Q: One phenylalanine of the target, a phasin domain-containing protein from Desulfobacterales, lies against both helices of a 63-residue minibinder.

The target is: MMETGKMAKQMITFQKTLFENAFNAMSMVQDQTEKMAGDFLAQLPWVNEEGKKAISNSTEFYKKARTDFKNAVDDGFAKMEELFIQK

The starting binder is: SPRSRRLLSLLLSLGGKLQRLMFAFIFGGDENPEEIMRAVEEFFREEFSVFREFVEEIEREEE

A model of the two together, with the target as the first chain:
């Protein structure tokens, strides 16, 4: 188990880093898209306070769901990394 | 080596499947987030089992 197990752990950690970088990049794109769409919609004369609140609530919902997704993936990687550290 | 090729294959499969889940979650539109979260949990449960068996196989061969 000596070098092969260490190599496997390093490769799992590399995959975790690739995920984090890709997730952050995609999240930045999603955030920018939401900001531009939200700014445009808020400028329309028929958008009232109820409409602005609905937009804000939807934004809060998807950001929480995205955070929960990342946390679930982080937990999965942590458990896999433990396979090669503790055993 | 056969071990190194198998490890690389497992890692490439893990990376590809995870990337597809991430794209579906972030850009998938009307997809059900709860189903995607369940898929993530199942994905890691399956991958954990595969990598655990790989480690145990190596340990048996070194005995």
């Amino acid at each position: 188990m000596m070098e092969t197990g260490k190599m496997a752990k390093q490769m799992i950690t590399f995959q975790k880093t690739l995920f984090e970088n890709a997730f952050n990049a995609m999240s930045m794109v999603q955030d920018q898209t939401e900001k531009m769409a939200g700014d445009f919609l808020a400028q329309l004369p028929w958008v009232n306070e109820e409409g602005k609140k609905a937009i804000s609530n939807s934004t809060e919902f998807y950001k929480k769901a995205r955070t929960d997704f990342k946390n679930a993936v982080d937990d999965g990687f942590a458990k896999m990394e433990e396979l090669f550290i503790q055993k | 080596s056969p071990r190194s090729r198998r490890l690389l294959s497992l890692l490439l499969s893990l990376g590809g499947k995870l990337q597809r889940l991430m794209f579906a979650f972030i850009f998938g539109g009307d997809e059900n987030p709860e189903e995607i979260m369940r898929a993530v949990e199942e994905f890691f449960r399956e991958e954990f089992s595969v990598f655990r068996e790989f480690v145990e196989e190596i340990e048996r061969e070194e005995e």

How are its mutants judged?

A: Each is compared with the parent sequence, the best binder so far. All structures and binding outcomes here are predicted, not measured.

Q: Suppose the binder carries Gly15 to Asn and Phe48 to Arg. Does it bind more poorly?

A: No, better, by prediction. Asn15, in the first helix, reaches target Leu18. Arg48, in the second, loses target Lys79 but still rests on Met80 and Leu83. Either could be responsible, and both enter the parent sequence.

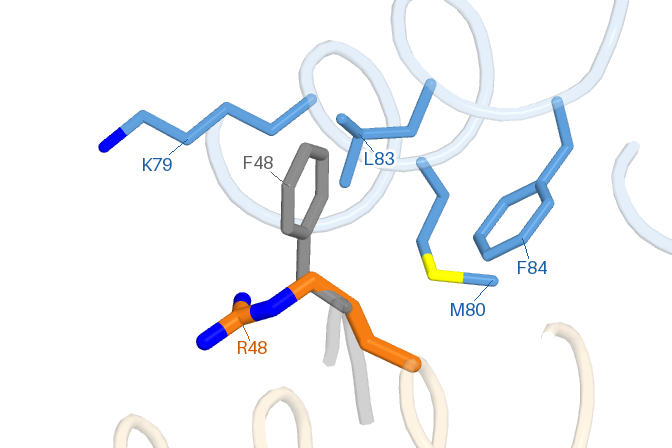
Phe48 to Arg by target Lys79, Met80 and Leu83, with the old side chain gray, the new orange and target residues blue. These views use one predicted model apiece and draw its polar contacts as dashes; the text follows the consensus of the predictions, so the two can differ.

Q: What happens with Phe25 to Ser and Phe51 to Met?

A: Predicted binding improves, and both are kept. Ser25 retains target Phe69 but not Ala65. Flexible Met51 trades target Ile12 for Ala8 within a nonpolar patch, and binder Glu47 gains a hydrogen bond to target Gln15, which may contribute.

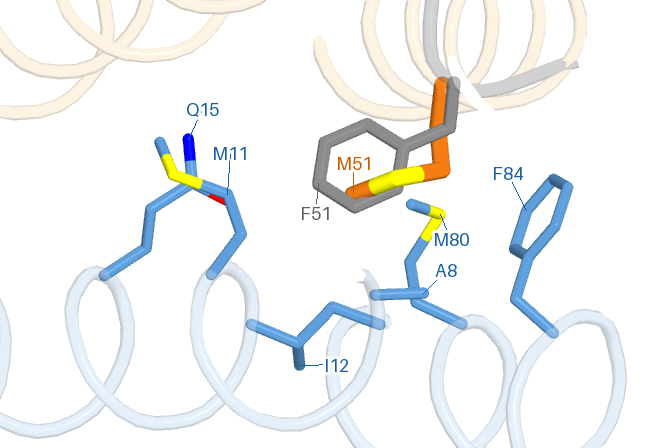
Phe51 to Met among target Ala8, Met11, Ile12, Met80 and Phe84.

Q: Is Phe27 to Tyr with Phe44 to Ala neutral?

A: No, it is predicted to be very detrimental, and no reliable binding pose emerges. Alanine cannot span target Val73, Gly76, Phe77 and Met80 as Phe44 does, while tyrosine adds a hydroxyl to a ring lying on target Met26 and Val29. Either could hurt.

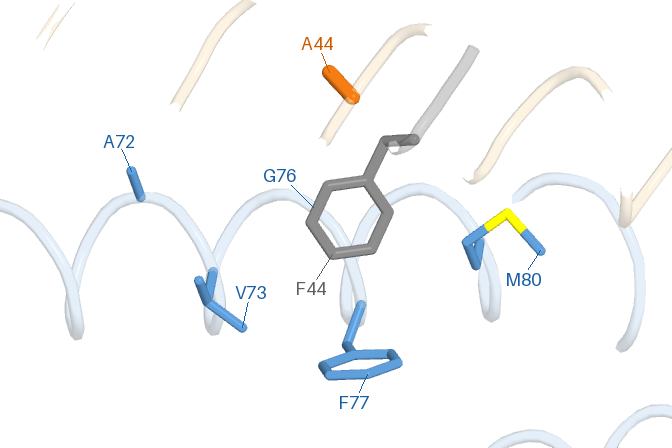
Phe44 to Ala, overlaid on the parent's pose, by target Val73, Gly76, Phe77 and Met80.

Q: In which direction do Ile26 to Met and Phe44 to Leu push binding?

A: Downward, in the model. Binder Met26 keeps isoleucine's contacts, but Leu44 retains only target Gly76, so packing lost without compensation is a plausible cause.

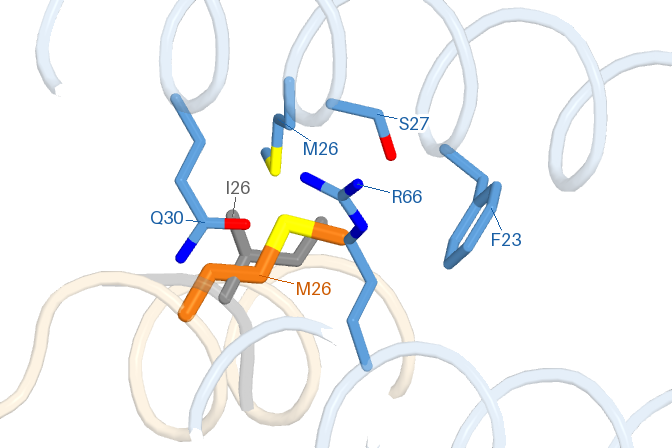
Ile26 to Met by target Phe23, Met26, Gln30 and Arg66.

Q: Is binding lost with Phe27 to Leu and Glu47 to Asp?

A: No, it is predicted to be preserved, and the parent sequence stands. Leu27 gives up most of the ring's packing, while the shorter Asp47 still hydrogen-bonds to target Gln15.

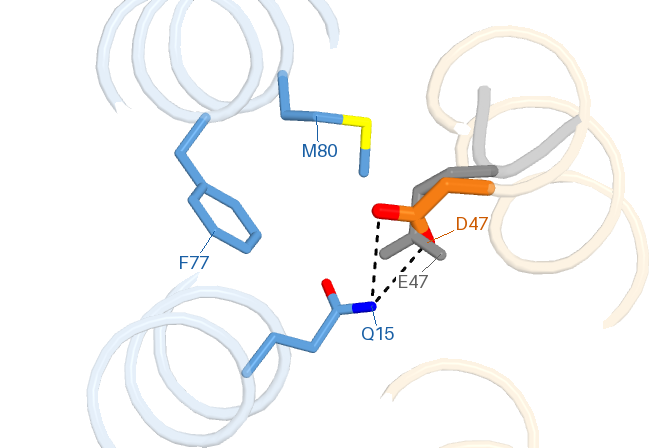
Glu47 to Asp near target Gln15 and Met80.

Q: Suppose Leu21 to Trp and Ser25 to Met are present. Is this a poorer binder?

A: Yes, far poorer, by prediction. Both positions still touch target Phe69 and Met25 adds target Ala65, but binder Glu47 loses its bond to target Gln15. The extra bulk may shift the helices.

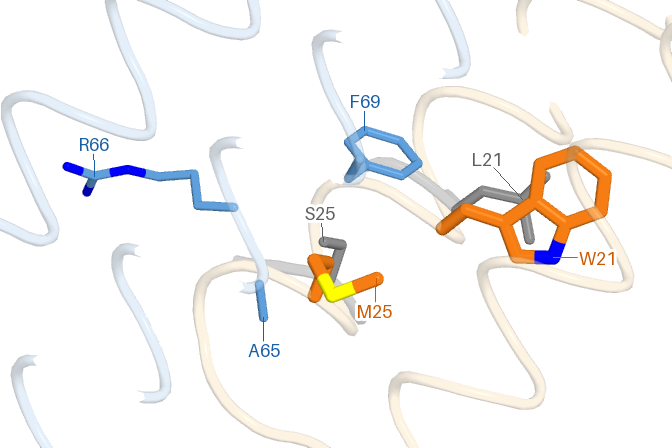
Leu21 to Trp and Ser25 to Met by target Ala65, Arg66 and Phe69.

Q: What happens with Met37 to Arg and Glu62 to Trp?

A: Predicted binding is roughly unchanged, and neither is kept. Arg37 leaves target Asp68 and Ala72, suggesting that methionine's contacts there are dispensable. Glu62 only grazes the target, and Trp62 finds no lasting contact.

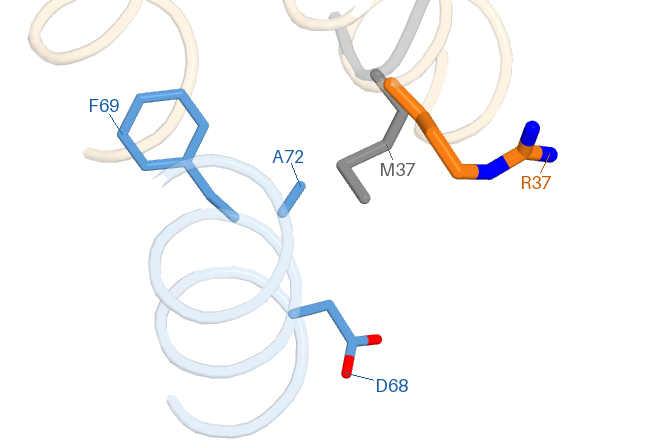
Met37 to Arg near target Asp68, Phe69 and Ala72.

Q: Is Leu18 to Glu with Met37 to Ala neutral?

A: No, it is computed to be severely detrimental, and the mutant cannot be placed with confidence. Binder Leu18 sits against target Phe19, Val73 and Phe77. Since position 37 tolerates losing its contacts, burying a charge at 18 is the likelier cause.

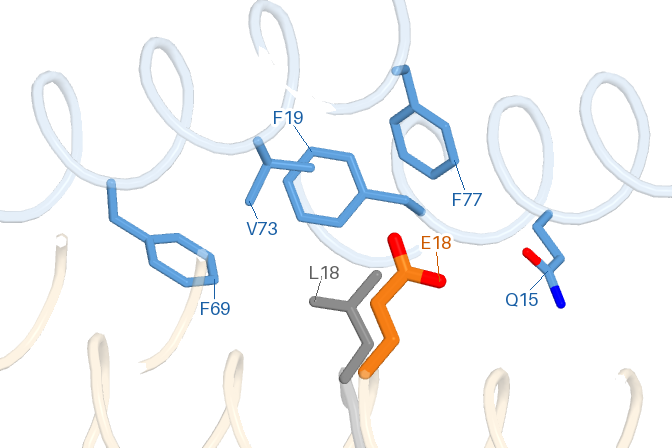
Leu18 to Glu, overlaid on the parent's pose, by target Phe19, Val73 and Phe77.

Q: Which way do Asn15 to Asp and Phe27 to Tyr push binding?

A: Steeply downward in the prediction, again without a dependable pose. Tyr27 appears in an earlier such mutant, casting suspicion on its hydroxyl, though Asp15 also brings a charge near target Phe14 and Leu18.

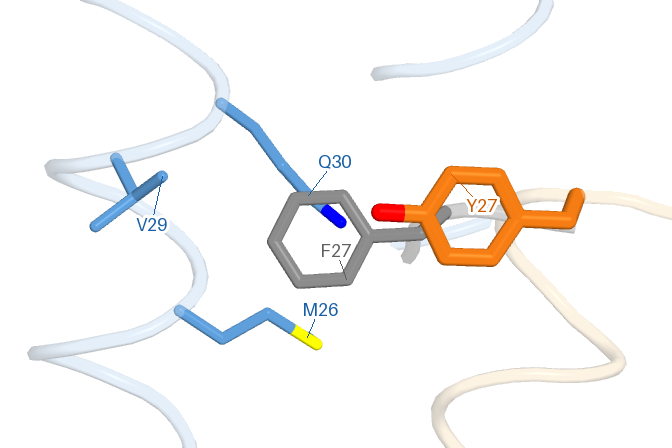
Phe27 to Tyr by target Met26, Val29 and Gln30.

Q: Is binding lost with Leu21 to Met, Ile26 to Leu and Glu47 to Leu?

A: Yes, predicted binding declines. Positions 21 and 26 keep their partners, but Leu47 cannot hydrogen-bond to target Gln15, and binder Leu18 slips off target Phe77. Those losses may explain it.

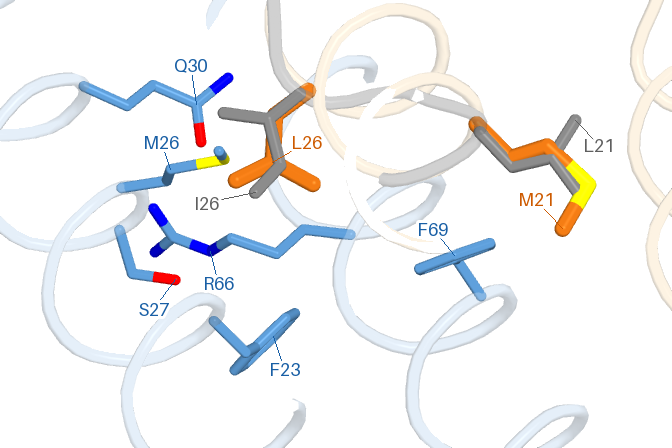
Ile26 to Leu and Leu21 to Met by target Phe23, Met26, Gln30 and Phe69.

Q: Suppose the mutant has Ser25 to Ile and Met51 to Ile. Is it poorer?

A: No, it is modelled as about equally good, so the parent sequence stays. Ile25 adds target Ala65, while Ile51 exchanges target Ala8 and Met11 for Ile12, apparently an even trade overall.

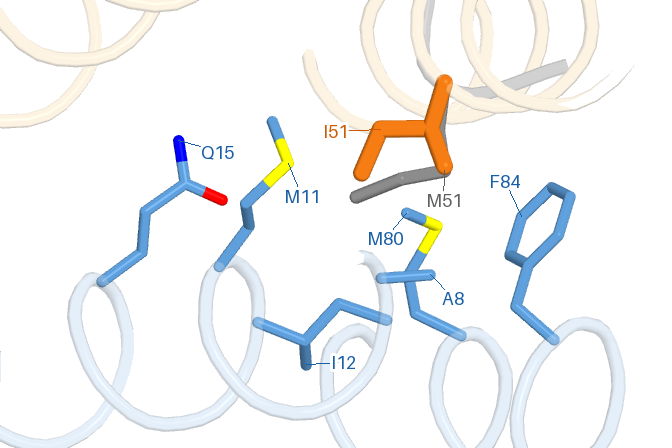
Met51 to Ile among target Ala8, Met11, Ile12, Met80 and Phe84.

Q: What happens with Asp30 to Gly and Ile58 to Leu?

A: Predicted binding improves, and both carry forward. Leu58 keeps target Met7 and adds Thr4, to which binder Glu62 now hydrogen-bonds. Gly30 only brushes the target but may ease the loop between the helices. Their shares cannot be separated.

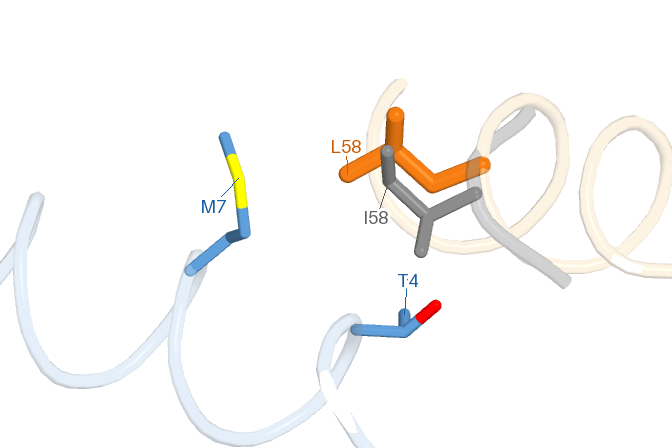
Ile58 to Leu by target Thr4 and Met7.

Q: Is Phe44 to Gln with Phe54 to Trp neutral?

A: Yes, in the model, and the pair is not adopted. Gln44 replaces the ring's packing with a hydrogen bond to the backbone of target Ala72. Trp54 covers target Met7 and Met11, where Phe54 only skims Met7. These gains may offset the loss.

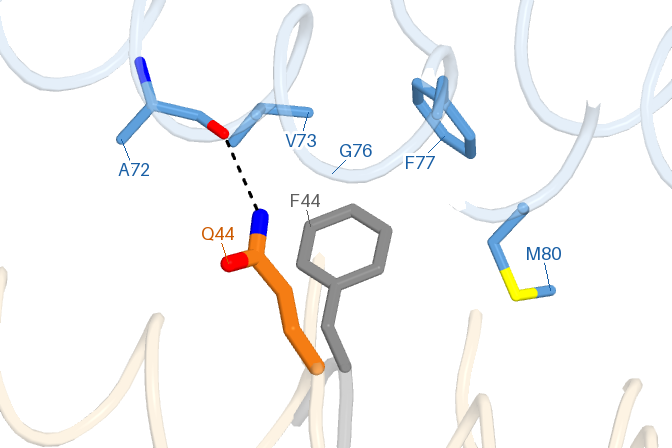
Phe44 to Gln by target Ala72, Val73, Phe77 and Met80.

Q: In which direction do Met37 to Lys and Glu47 to Arg push binding?

A: Far downward, by prediction. Arg47 still touches target Met80 but loses the bond to Gln15. Lys37 hardly reaches the target, yet arginine is tolerated there, which points to position 47.

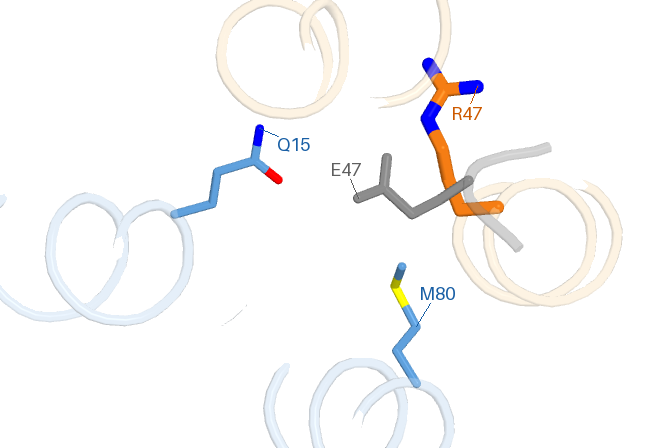
Glu47 to Arg near target Gln15 and Met80.

Q: Is binding lost with Phe27 to Leu and Leu58 to Ser?

A: Yes, it is expected to decline. Leu27 loses target Gln30, and the small, polar Ser58 loses target Met7. Leu27 is tolerated in an earlier mutant, so serine is the stronger suspect.

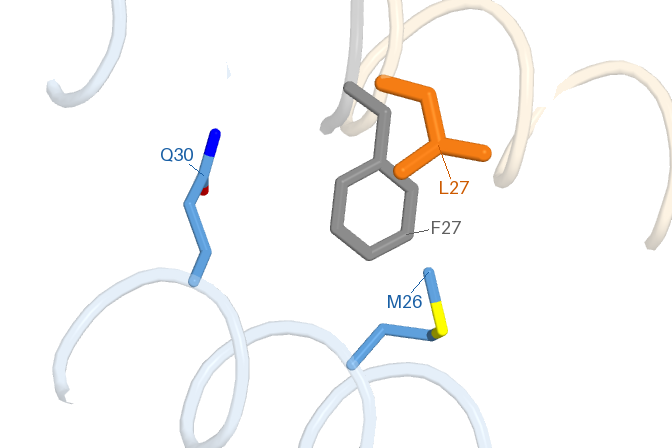
Phe27 to Leu by target Met26 and Gln30.

Q: Suppose Leu8 to Glu, Ile26 to Met and Phe54 to Trp come together. Is the binder poorer?

A: No, it is predicted to be better, and all three join the parent sequence. Glu8 settles against target Met11, Trp54 spreads over target Met7 and Met11, and binder Met26 keeps isoleucine's partners. Binder Asn15 also gains hydrogen bonds to target Gln15. No single substitution can take the credit.

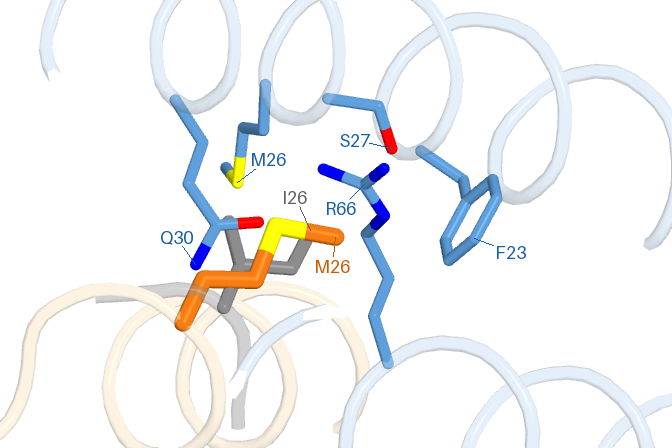
Ile26 to Met among target Phe23, Met26, Gln30 and Arg66.

Q: What happens with Ser25 to Phe, Pro33 to Leu and Glu57 to Gln?

A: Predicted binding hardly moves, and none is kept. Phe25 lies on target Ala65 and Phe69, Leu33 reaches target Phe61, and position 57 stays clear. Binder Leu21 and Ile36 lose target Phe69, perhaps cancelling the gains.

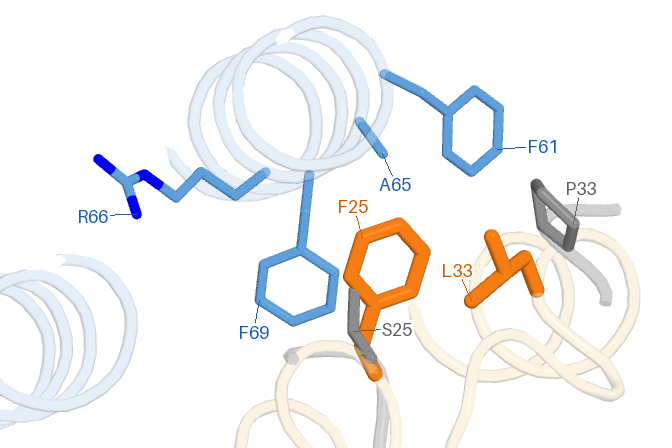
Ser25 to Phe and Pro33 to Leu by target Phe61, Ala65 and Phe69.

Q: Is Phe44 to Gln with Glu47 to Gln neutral?

A: Yes, by prediction, so the parent sequence holds. Gln44 again swaps packing for a bond to the backbone of target Ala72. Binder Asn15 lets go of target Gln15, but Gln47 keeps its bond there, suggesting that position 47 needs the bond more than the charge.

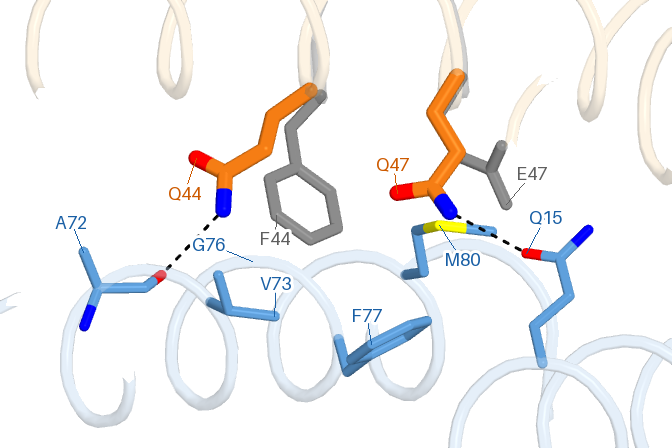
Phe44 to Gln and Glu47 to Gln by target Gln15, Ala72 and Met80.

Q: Which design is best overall?

A: The one with Leu8 to Glu, Gly15 to Asn, Phe25 to Ser, Ile26 to Met, Asp30 to Gly, Phe48 to Arg, Phe51 to Met, Phe54 to Trp and Ile58 to Leu. It is predicted to bind far better than the start, through a confidently modelled interface.

Its sequence is: SPRSRRLESLLLSLNGKLQRLMFASMFGGGENPEEIMRAVEEFFREERSVMREWVEELEREEE

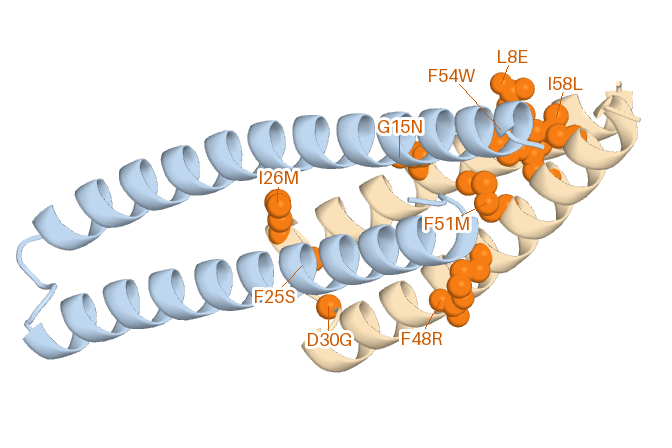
The final complex, with the target pale blue, the binder pale orange and side chains that differ from the start as orange spheres.

Q: What does this target want from a binder?

A: The predictions favor nonpolar side chains along its phenylalanine- and methionine-rich face. Binder Leu18, Leu21 and Met22 cover the patch around target Phe19 and Phe69, and binder Met26 and Phe27 lie on target Met26. At the other end, binder Met51, Trp54 and Leu58 cover the region around target Met7 and Met11.

They also favor a hydrogen bond to target Gln15 from Glu, Asp or Gln at binder position 47, with Asn15 nearby. Position 44 accepts phenylalanine or a hydrogen-bonding glutamine, while 25 and 37 seem permissive.

Because the substitutions come in groups, the warnings are inferences: avoid a charge at 18, tryptophan at 21, tyrosine at 27, alanine or leucine at 44, leucine or arginine at 47, and serine at 58.